# Substitutions in a minibinder against an HxlR-type protein

The target was an HTH hxlR-type domain-containing protein.

Target sequence: MYYINDKEYKCSVAVTLDIFNDRWKLAIIWHLLDGEKRFKELNEIISEITQKTLTIKLKELEEKNIIHRECFPEIPPKVVYSLTSTGKKLRAVLEDMHEWGIDYVKEFGKITLDNPCENHFCE

Starting binder sequence: GHIDFEEVFKEFLKKLMQRFKDNPEIKEYILEWDDYFYSEFMAEDDEDDEEDEKLLLEFLEEMKEHIDEKAEELRQ

A model of the two together, with the target as the first chain:
């Protein structure tokens, strides 16, 4: 058995899925791989996420120690989000997931030049 | 109660953006407060609605005071 904060998991993959059970959390982690970002930057990059949903997902990732929230003393305070050392370890996992997805689409789908994602990391 | 804090904030923000529609620097400063509202204030729903409503009103008053001060600085 695997335990996190009294939550019990039967296998280690279930722990991983609890972190990645949501496309918004994956998108947030993906876009933080290349550096820290402010709330509005994440909201602009991740199309169709509402501000309320983004707030909730950021808090969930912070509670799981995947991201770090830093507050700078300006008026209003400036808040930035970055991956923790634990979160940074997910790069290899996400890159492999990305490559697997690309290979799957090459075999069973198609890739077009119409890119609905406007973030720079999605190249 | 059932006050939607996000809806109240958005209406307040809309009024400020209209008031300063011809001042891009103030509008950018207002958007810094928008960023802070979502990064700090939203997401927590907790306790007594009356206490949460008071905190929202205090946030809006502080925001307005700083925006008015910024506008005064720019007139000088």
């Amino acid at each position: 058995m695997y335990y996190i904060n009294d939550k019990e998991y039967k296998c280690s993959v279930a722990v991983t899925l609890d972190i990645f059970n949501d496309r918004w959390k994956l998108a947030i982690i993906w876009h933080l791989l290349d550096g820290e970002k402010r709330f509005k930057e994440l909201n602009e990059i991740i199309s169709e996420i509402t501000q309320k949903t983004l707030t909730i997902k950021l808090k969930e990732l912070e509670e799981k120690n995947i991201i770090h929230r830093e507050c700078f003393p300006e008026i209003p305070p400036k808040v930035v989000y970055s991956l923790t050392s634990t979160g940074k370890k997910l790069r290899a996992v996400l890159e492999d997931m990305h490559e697997w997805g690309i290979d799957y689409v090459k075999e069973f789908g198609k890739i077009t030049l119409d890119n609905p994602c406007e973030n720079h990391f999605c190249e | 109660g059932h006050i939607d804090f996000e809806e109240v904030f958005k209406e307040f923000l809309k009024k400020l953006m209209q008031r300063f529609k011809d001042n891009p620097e103030i509008k950018e400063y207002i958007l810094e407060w928008d960023d802070y509202f979502y990064s700090e204030f939203m997401a927590e729903d907790d306790e007594d609605d009356e206490e949460d409503e008071k905190l929202l009103l205090e946030f809006l008053e502080e925001m307005k005071e700083h925006i008015d001060e910024k506008a005064e600085e720019l007139r000088q």

All structures and binding outcomes here were predicted by computer rather than measured.

## Helix 2 and the target's basic residues

The first design changed binder Glu40 to Ser, and predicted binding was stronger. A salt bridge with target Arg69 became a hydrogen bond, and the backbone of binder Ala43 gained a hydrogen bond to target Lys59, although some packing was lost elsewhere. The shorter side chain may have let helix 2 settle differently. This became the working design.

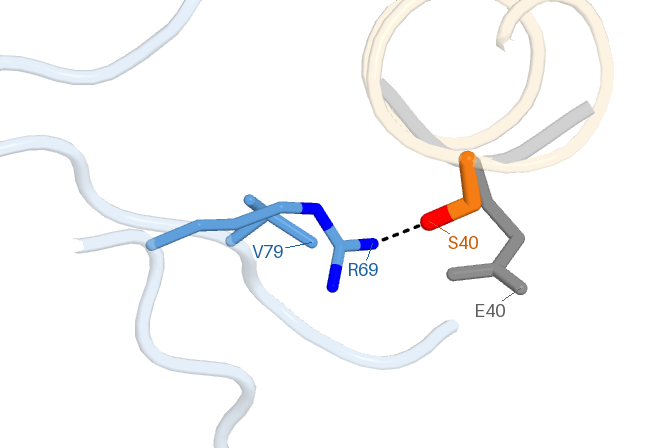
Binder Glu40 to Ser beside target Arg69 and Val79, with the old side chain gray, the new one orange and target residues blue. Dashes in these pictures mark polar contacts in a single prediction; the text counts only contacts that most of the models share.

Changing Glu44 to Asp and Glu69 to Leu in the binder left predicted affinity about the same. Asp44 only grazed target Lys59, and position 69, in helix 3, made no lasting contact before or after. Neither substitution was kept.

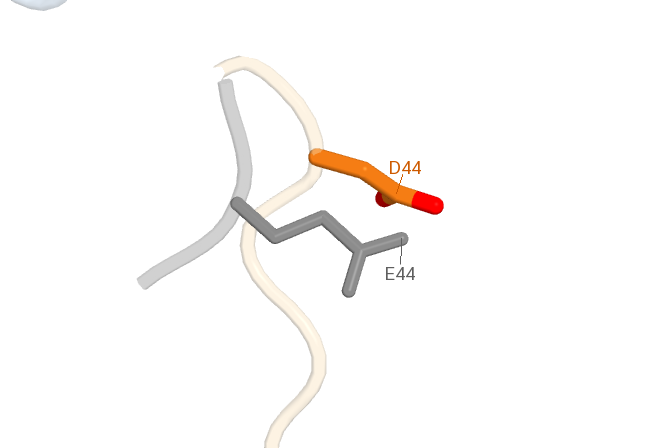
Binder Glu44 to Asp, with no target residue near enough to draw.

Binder Lys10 to Leu with Glu32 to Asp was predicted to be harmful and was dropped. Glu32 had formed salt bridges with target Arg38 and Lys40, whereas the shorter Asp held only Arg38. Target Gln51 also lost its hydrogen bond with binder Tyr38 and its faint contact with position 10 in helix 1. Reduced reach was a plausible cause, though the substitutions were not separated.

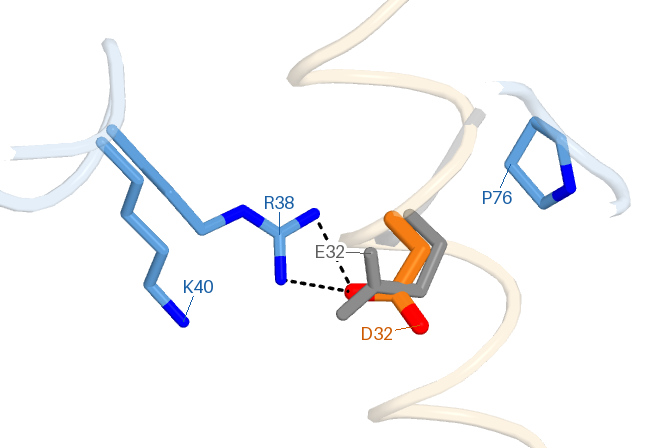
Binder Glu32 to Asp with target Arg38, Lys40 and Pro76.

The next design, binder Ala43 to Pro with Glu44 to Asp, was predicted to be harmless but was not adopted. Position 43 lost its backbone hydrogen bond to target Lys59. Perhaps in compensation, Asp44 rested against that lysine, and binder Met42 against target Lys52 and Thr55.

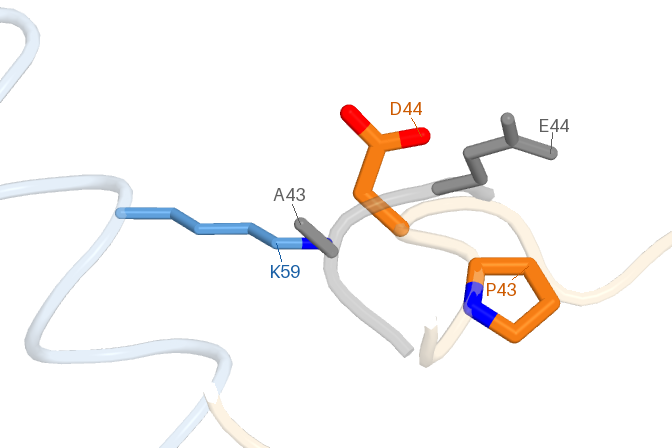
Binder Ala43 to Pro and Glu44 to Asp near target Lys59, with the old binder laid onto the new pose.

## The flanking helices and amino terminus

Predicted binding hardly moved with binder His66 to Gln and Ile67 to Val in helix 3, so the working design stood. Gln66 lay against target Ile75 as histidine had, and position 67 stayed out of the interface. A hydrogen bond from the backbone of binder Ser39 to target Tyr81 disappeared without evident net cost.

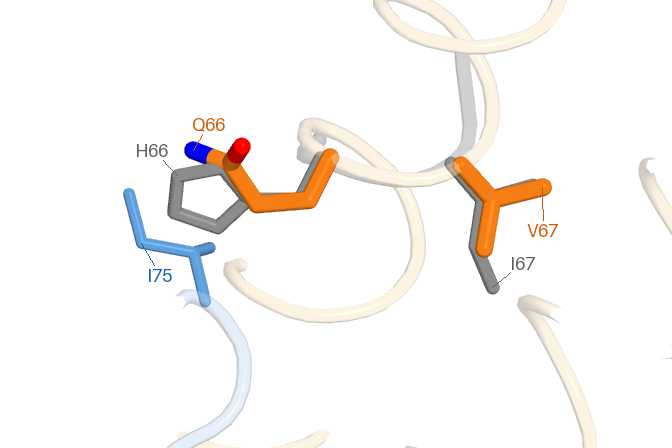
Binder His66 to Gln and Ile67 to Val with target Ile75.

Binder Glu6 to Lys, in helix 1, made predicted binding much weaker and was rejected. Glu6 had only brushed target Gln51 and Lys52, but reversing its charge near a lysine may have introduced repulsion. Hydrogen bonds from binder Asp34 to target Gln51 and from binder Ser40 to target Arg69 also vanished.

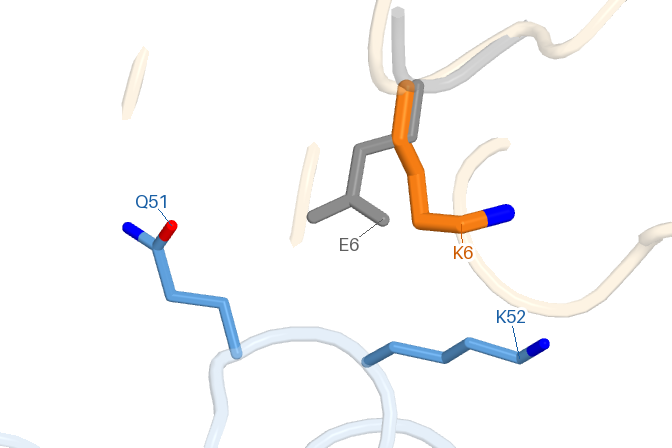
Binder Glu6 to Lys with target Gln51 and Lys52.

Changing binder Ile3 to Met made no real difference to predicted affinity. Neither side chain engaged the target steadily from this loop, and Ile3 stayed.

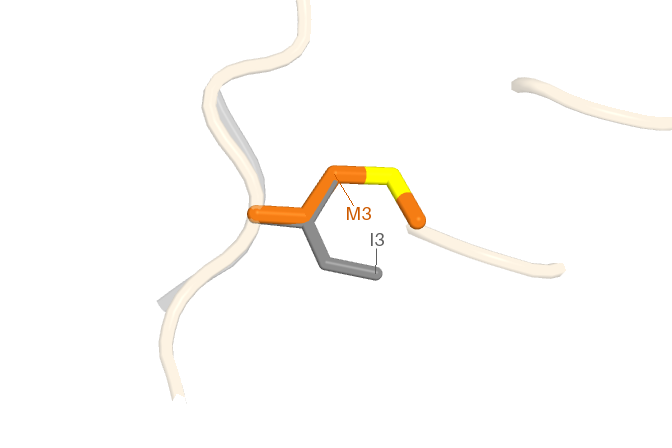
Binder Ile3 to Met, with no target residue in drawing range.

## Along helix 2 to the target's proline loop

With binder Met42 to Leu and Glu44 to Asp, predicted binding was essentially unchanged, and neither was retained. Leu42 sat against target Thr55, which methionine had only skimmed, while Asp44 just reached target Lys59. These modest contacts apparently added little.

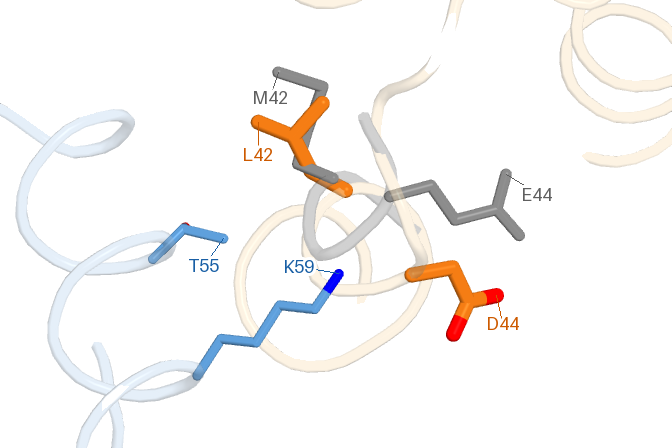
Binder Met42 to Leu and Glu44 to Asp with target Thr55 and Lys59.

Binder Tyr29 to Asn with Ser40 to Asn was expected to hurt badly and was discarded. Tyr29 had covered target Ile75 and Pro76 and hydrogen-bonded to the Ile75 backbone, and the small amide did none of this. Asn40 meanwhile kept only a faint contact with target Arg69 in place of a hydrogen bond. Either loss could have contributed.

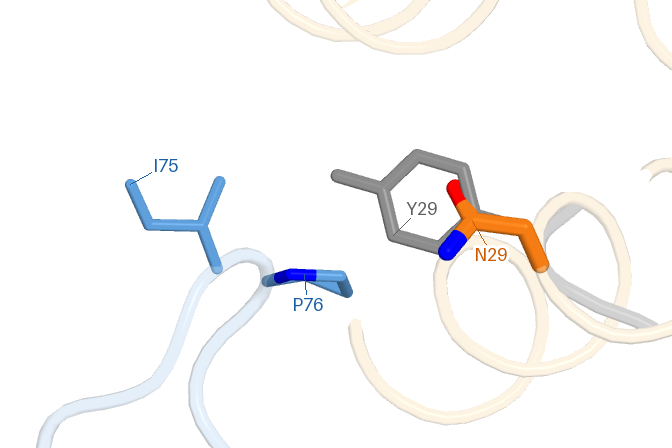
Binder Tyr29 to Asn with target Ile75 and Pro76.

Binder Trp33 to Ile with Tyr36 to Val gave far lower predicted affinity and was set aside. Both rings had rested on target Pro76, and Tyr36 on Pro77 too. Aromatic faces suit proline rings, whereas smaller, beta-branched residues offer less surface and can destabilize a helix. The variant could not be placed reliably on the target, so this explanation rested on the old contacts alone.

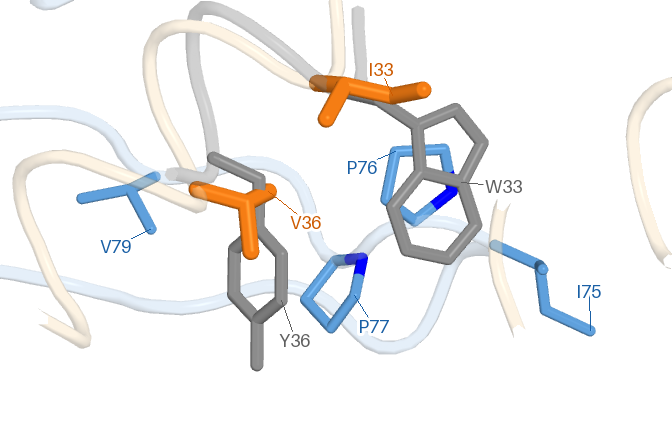
Binder Trp33 to Ile and Tyr36 to Val, laid onto the earlier design's pose beside target Ile75, Pro76, Pro77 and Val79.

## The end of helix 2 and beyond

Binder Asp45 to Asn, in a loop, with Leu56 to Phe, in helix 3, was predicted to strengthen binding, and both entered the working design. Neither position held a lasting contact with the target before or after, and binder Asp34 lost its hydrogen bond to target Gln51. The contacts did not explain the gain.

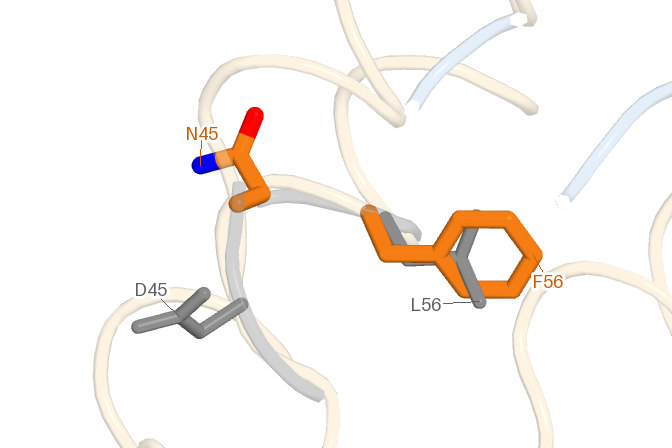
Binder Asp45 to Asn and Leu56 to Phe, with the old binder laid onto the new pose and no target residue close enough to draw.

Predicted binding was far weaker after binder Ser39 to Phe and Ser40 to Lys, so both serines stayed. Ser39 had nestled among target Phe39, Val79 and Tyr81, its backbone hydrogen-bonded to target Arg69 and Tyr81. The new phenylalanine lay against Arg69 and Val79 without those bonds, and binder Lys40 lost the serine's bond to Arg69. Excess bulk, a positive charge near arginine, or both could have been responsible.

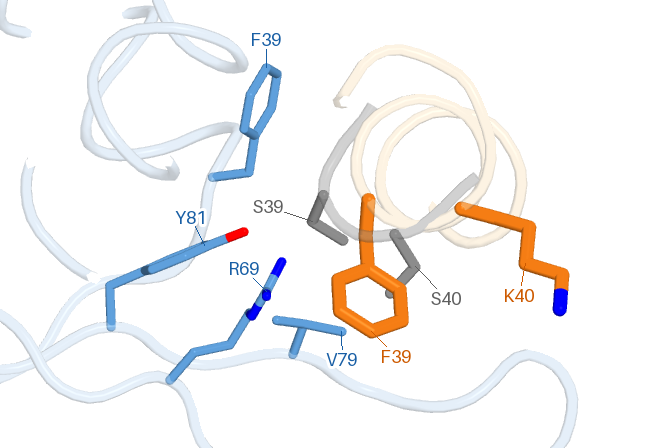
Binder Ser39 to Phe and Ser40 to Lys with target Phe39, Arg69, Val79 and Tyr81.

Binder Ser39 to Ala with Glu44 to Asp was predicted to be helpful, and both were carried forward. Ala39 preserved the serine's contacts, and Asp44 formed salt bridges with target Lys59 and Arg69, which lost their hydrogen bonds to binder Ala43 and Ser40, respectively. Earlier designs containing Asp44 had shown neither these bridges nor a gain, so any benefit from it probably depended on its surroundings, perhaps Ala39 or Asn45.

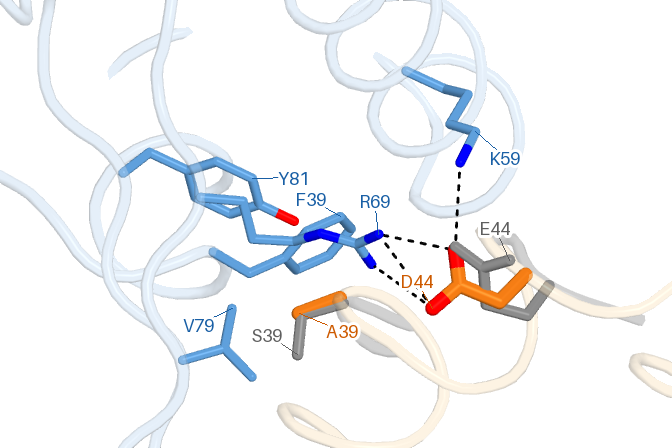
Binder Ser39 to Ala and Glu44 to Asp with target Phe39, Lys59, Arg69, Val79 and Tyr81.

## Around target Arg38 and Lys59

Binder Asp35 to Tyr lowered predicted affinity and was not kept. The ring still leaned on target Lys40, but the salt bridge to target Arg38 and the hydrogen bond to the Lys40 backbone were gone. Packing apparently could not replace the carboxylate's polar interactions.

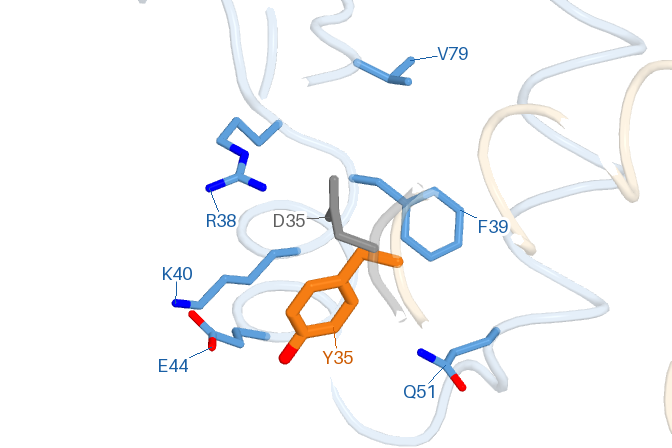
Binder Asp35 to Tyr with target residues including Arg38, Phe39, Lys40 and Gln51.

On its own, binder Ala43 to Pro was predicted to weaken binding greatly and was rejected. Alanine's light contacts with target Thr55, Lys59 and Arg69 disappeared, and binder Ala39 came away from target Phe39. Proline had been tolerated earlier alongside Asp44, so its backbone constraint may have clashed specifically with how the helix now sat.

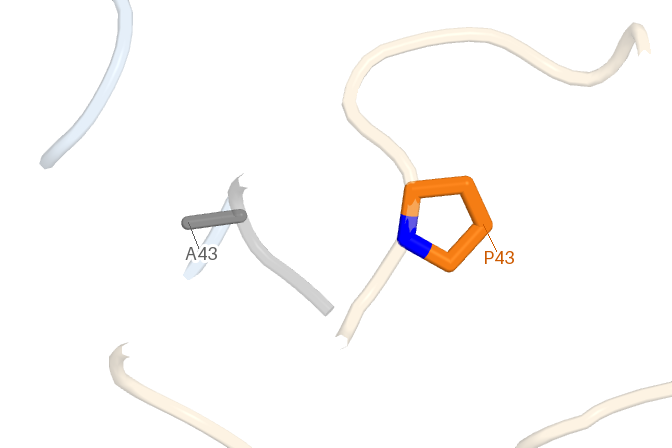
Binder Ala43 to Pro, with the old binder laid onto the new pose and no target residue in drawing range.

Binder Ala43 to Asp was also expected to hurt severely, and alanine remained. Asp43 engaged target Lys59 but lay near target Glu62, and binder Asp44 lost its salt bridge to Lys59. Repulsion between acids and competition for the lysine were both plausible causes.

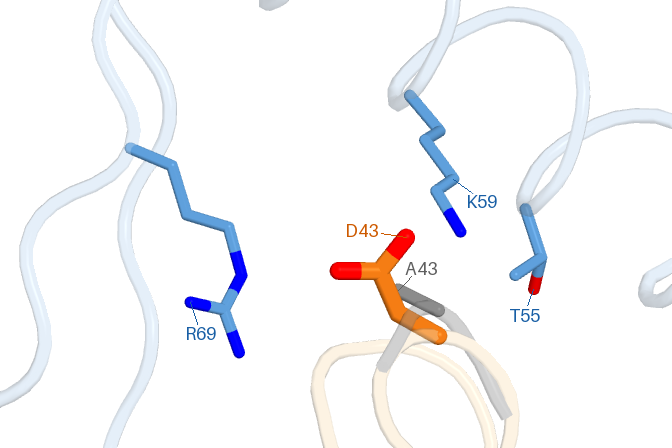
Binder Ala43 to Asp with target Thr55, Lys59 and Arg69.

Binder Asp35 to Asn with Tyr36 to Arg left predicted binding much weaker and was dropped. No reliable placement emerged, so the new contacts were unknown. The pair removed the charge facing target Arg38 and put a cation in place of the ring covering target Pro76, Pro77 and Val79, either of which might have unsettled the interface.

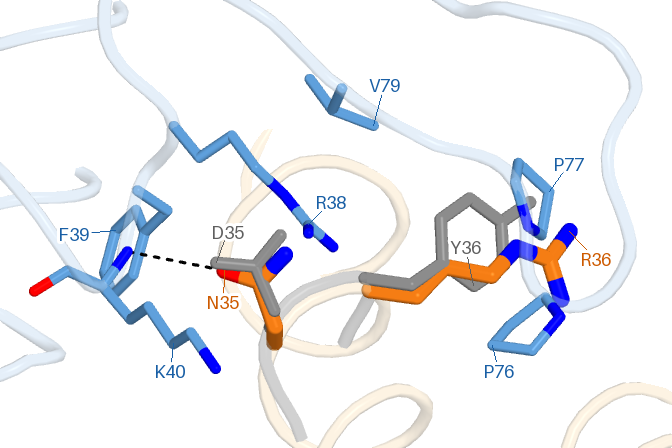
Binder Asp35 to Asn and Tyr36 to Arg with target Arg38, Phe39, Lys40, Pro76, Pro77 and Val79.

## The whole interface

The best design carried Ser39 to Ala, Glu40 to Ser, Glu44 to Asp, Asp45 to Asn and Leu56 to Phe. Its predicted binding was far stronger than the starting binder's, and its interface was modelled with confidence.

Final binder sequence: GHIDFEEVFKEFLKKLMQRFKDNPEIKEYILEWDDYFYASFMADNDEDDEEDEKLFLEFLEEMKEHIDEKAEELRQ

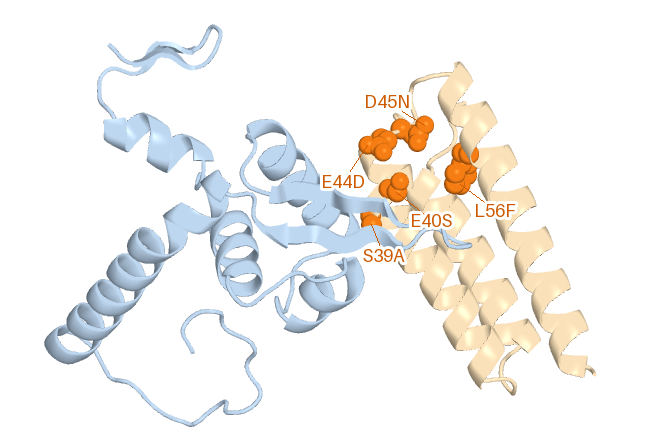
The final complex, with the target pale blue, the binder pale orange and side chains that differ from the start as orange spheres.

The predictions favored an interface carried by binder helix 2. Aromatic rings at binder positions 29, 33 and 36 covered the target loop from Ile75 to Pro77, while binder Tyr38 met target Phe39 and Gln51. Acids faced the basic patches: binder Glu32 and Asp35 at target Arg38 and Lys40, binder Asp44 at target Lys59 and Arg69, and binder Glu6, from helix 1, at target Lys52. Small side chains suited binder positions 39, 40 and 43.

They disfavored adding positive charge near the target's lysines and arginines, replacing Asp35, and putting Asp or, in the final context, Pro at binder position 43. Paired substitutions also argued, less directly, against shrinking the aromatics, shortening Glu32 or adding bulk at binder position 39.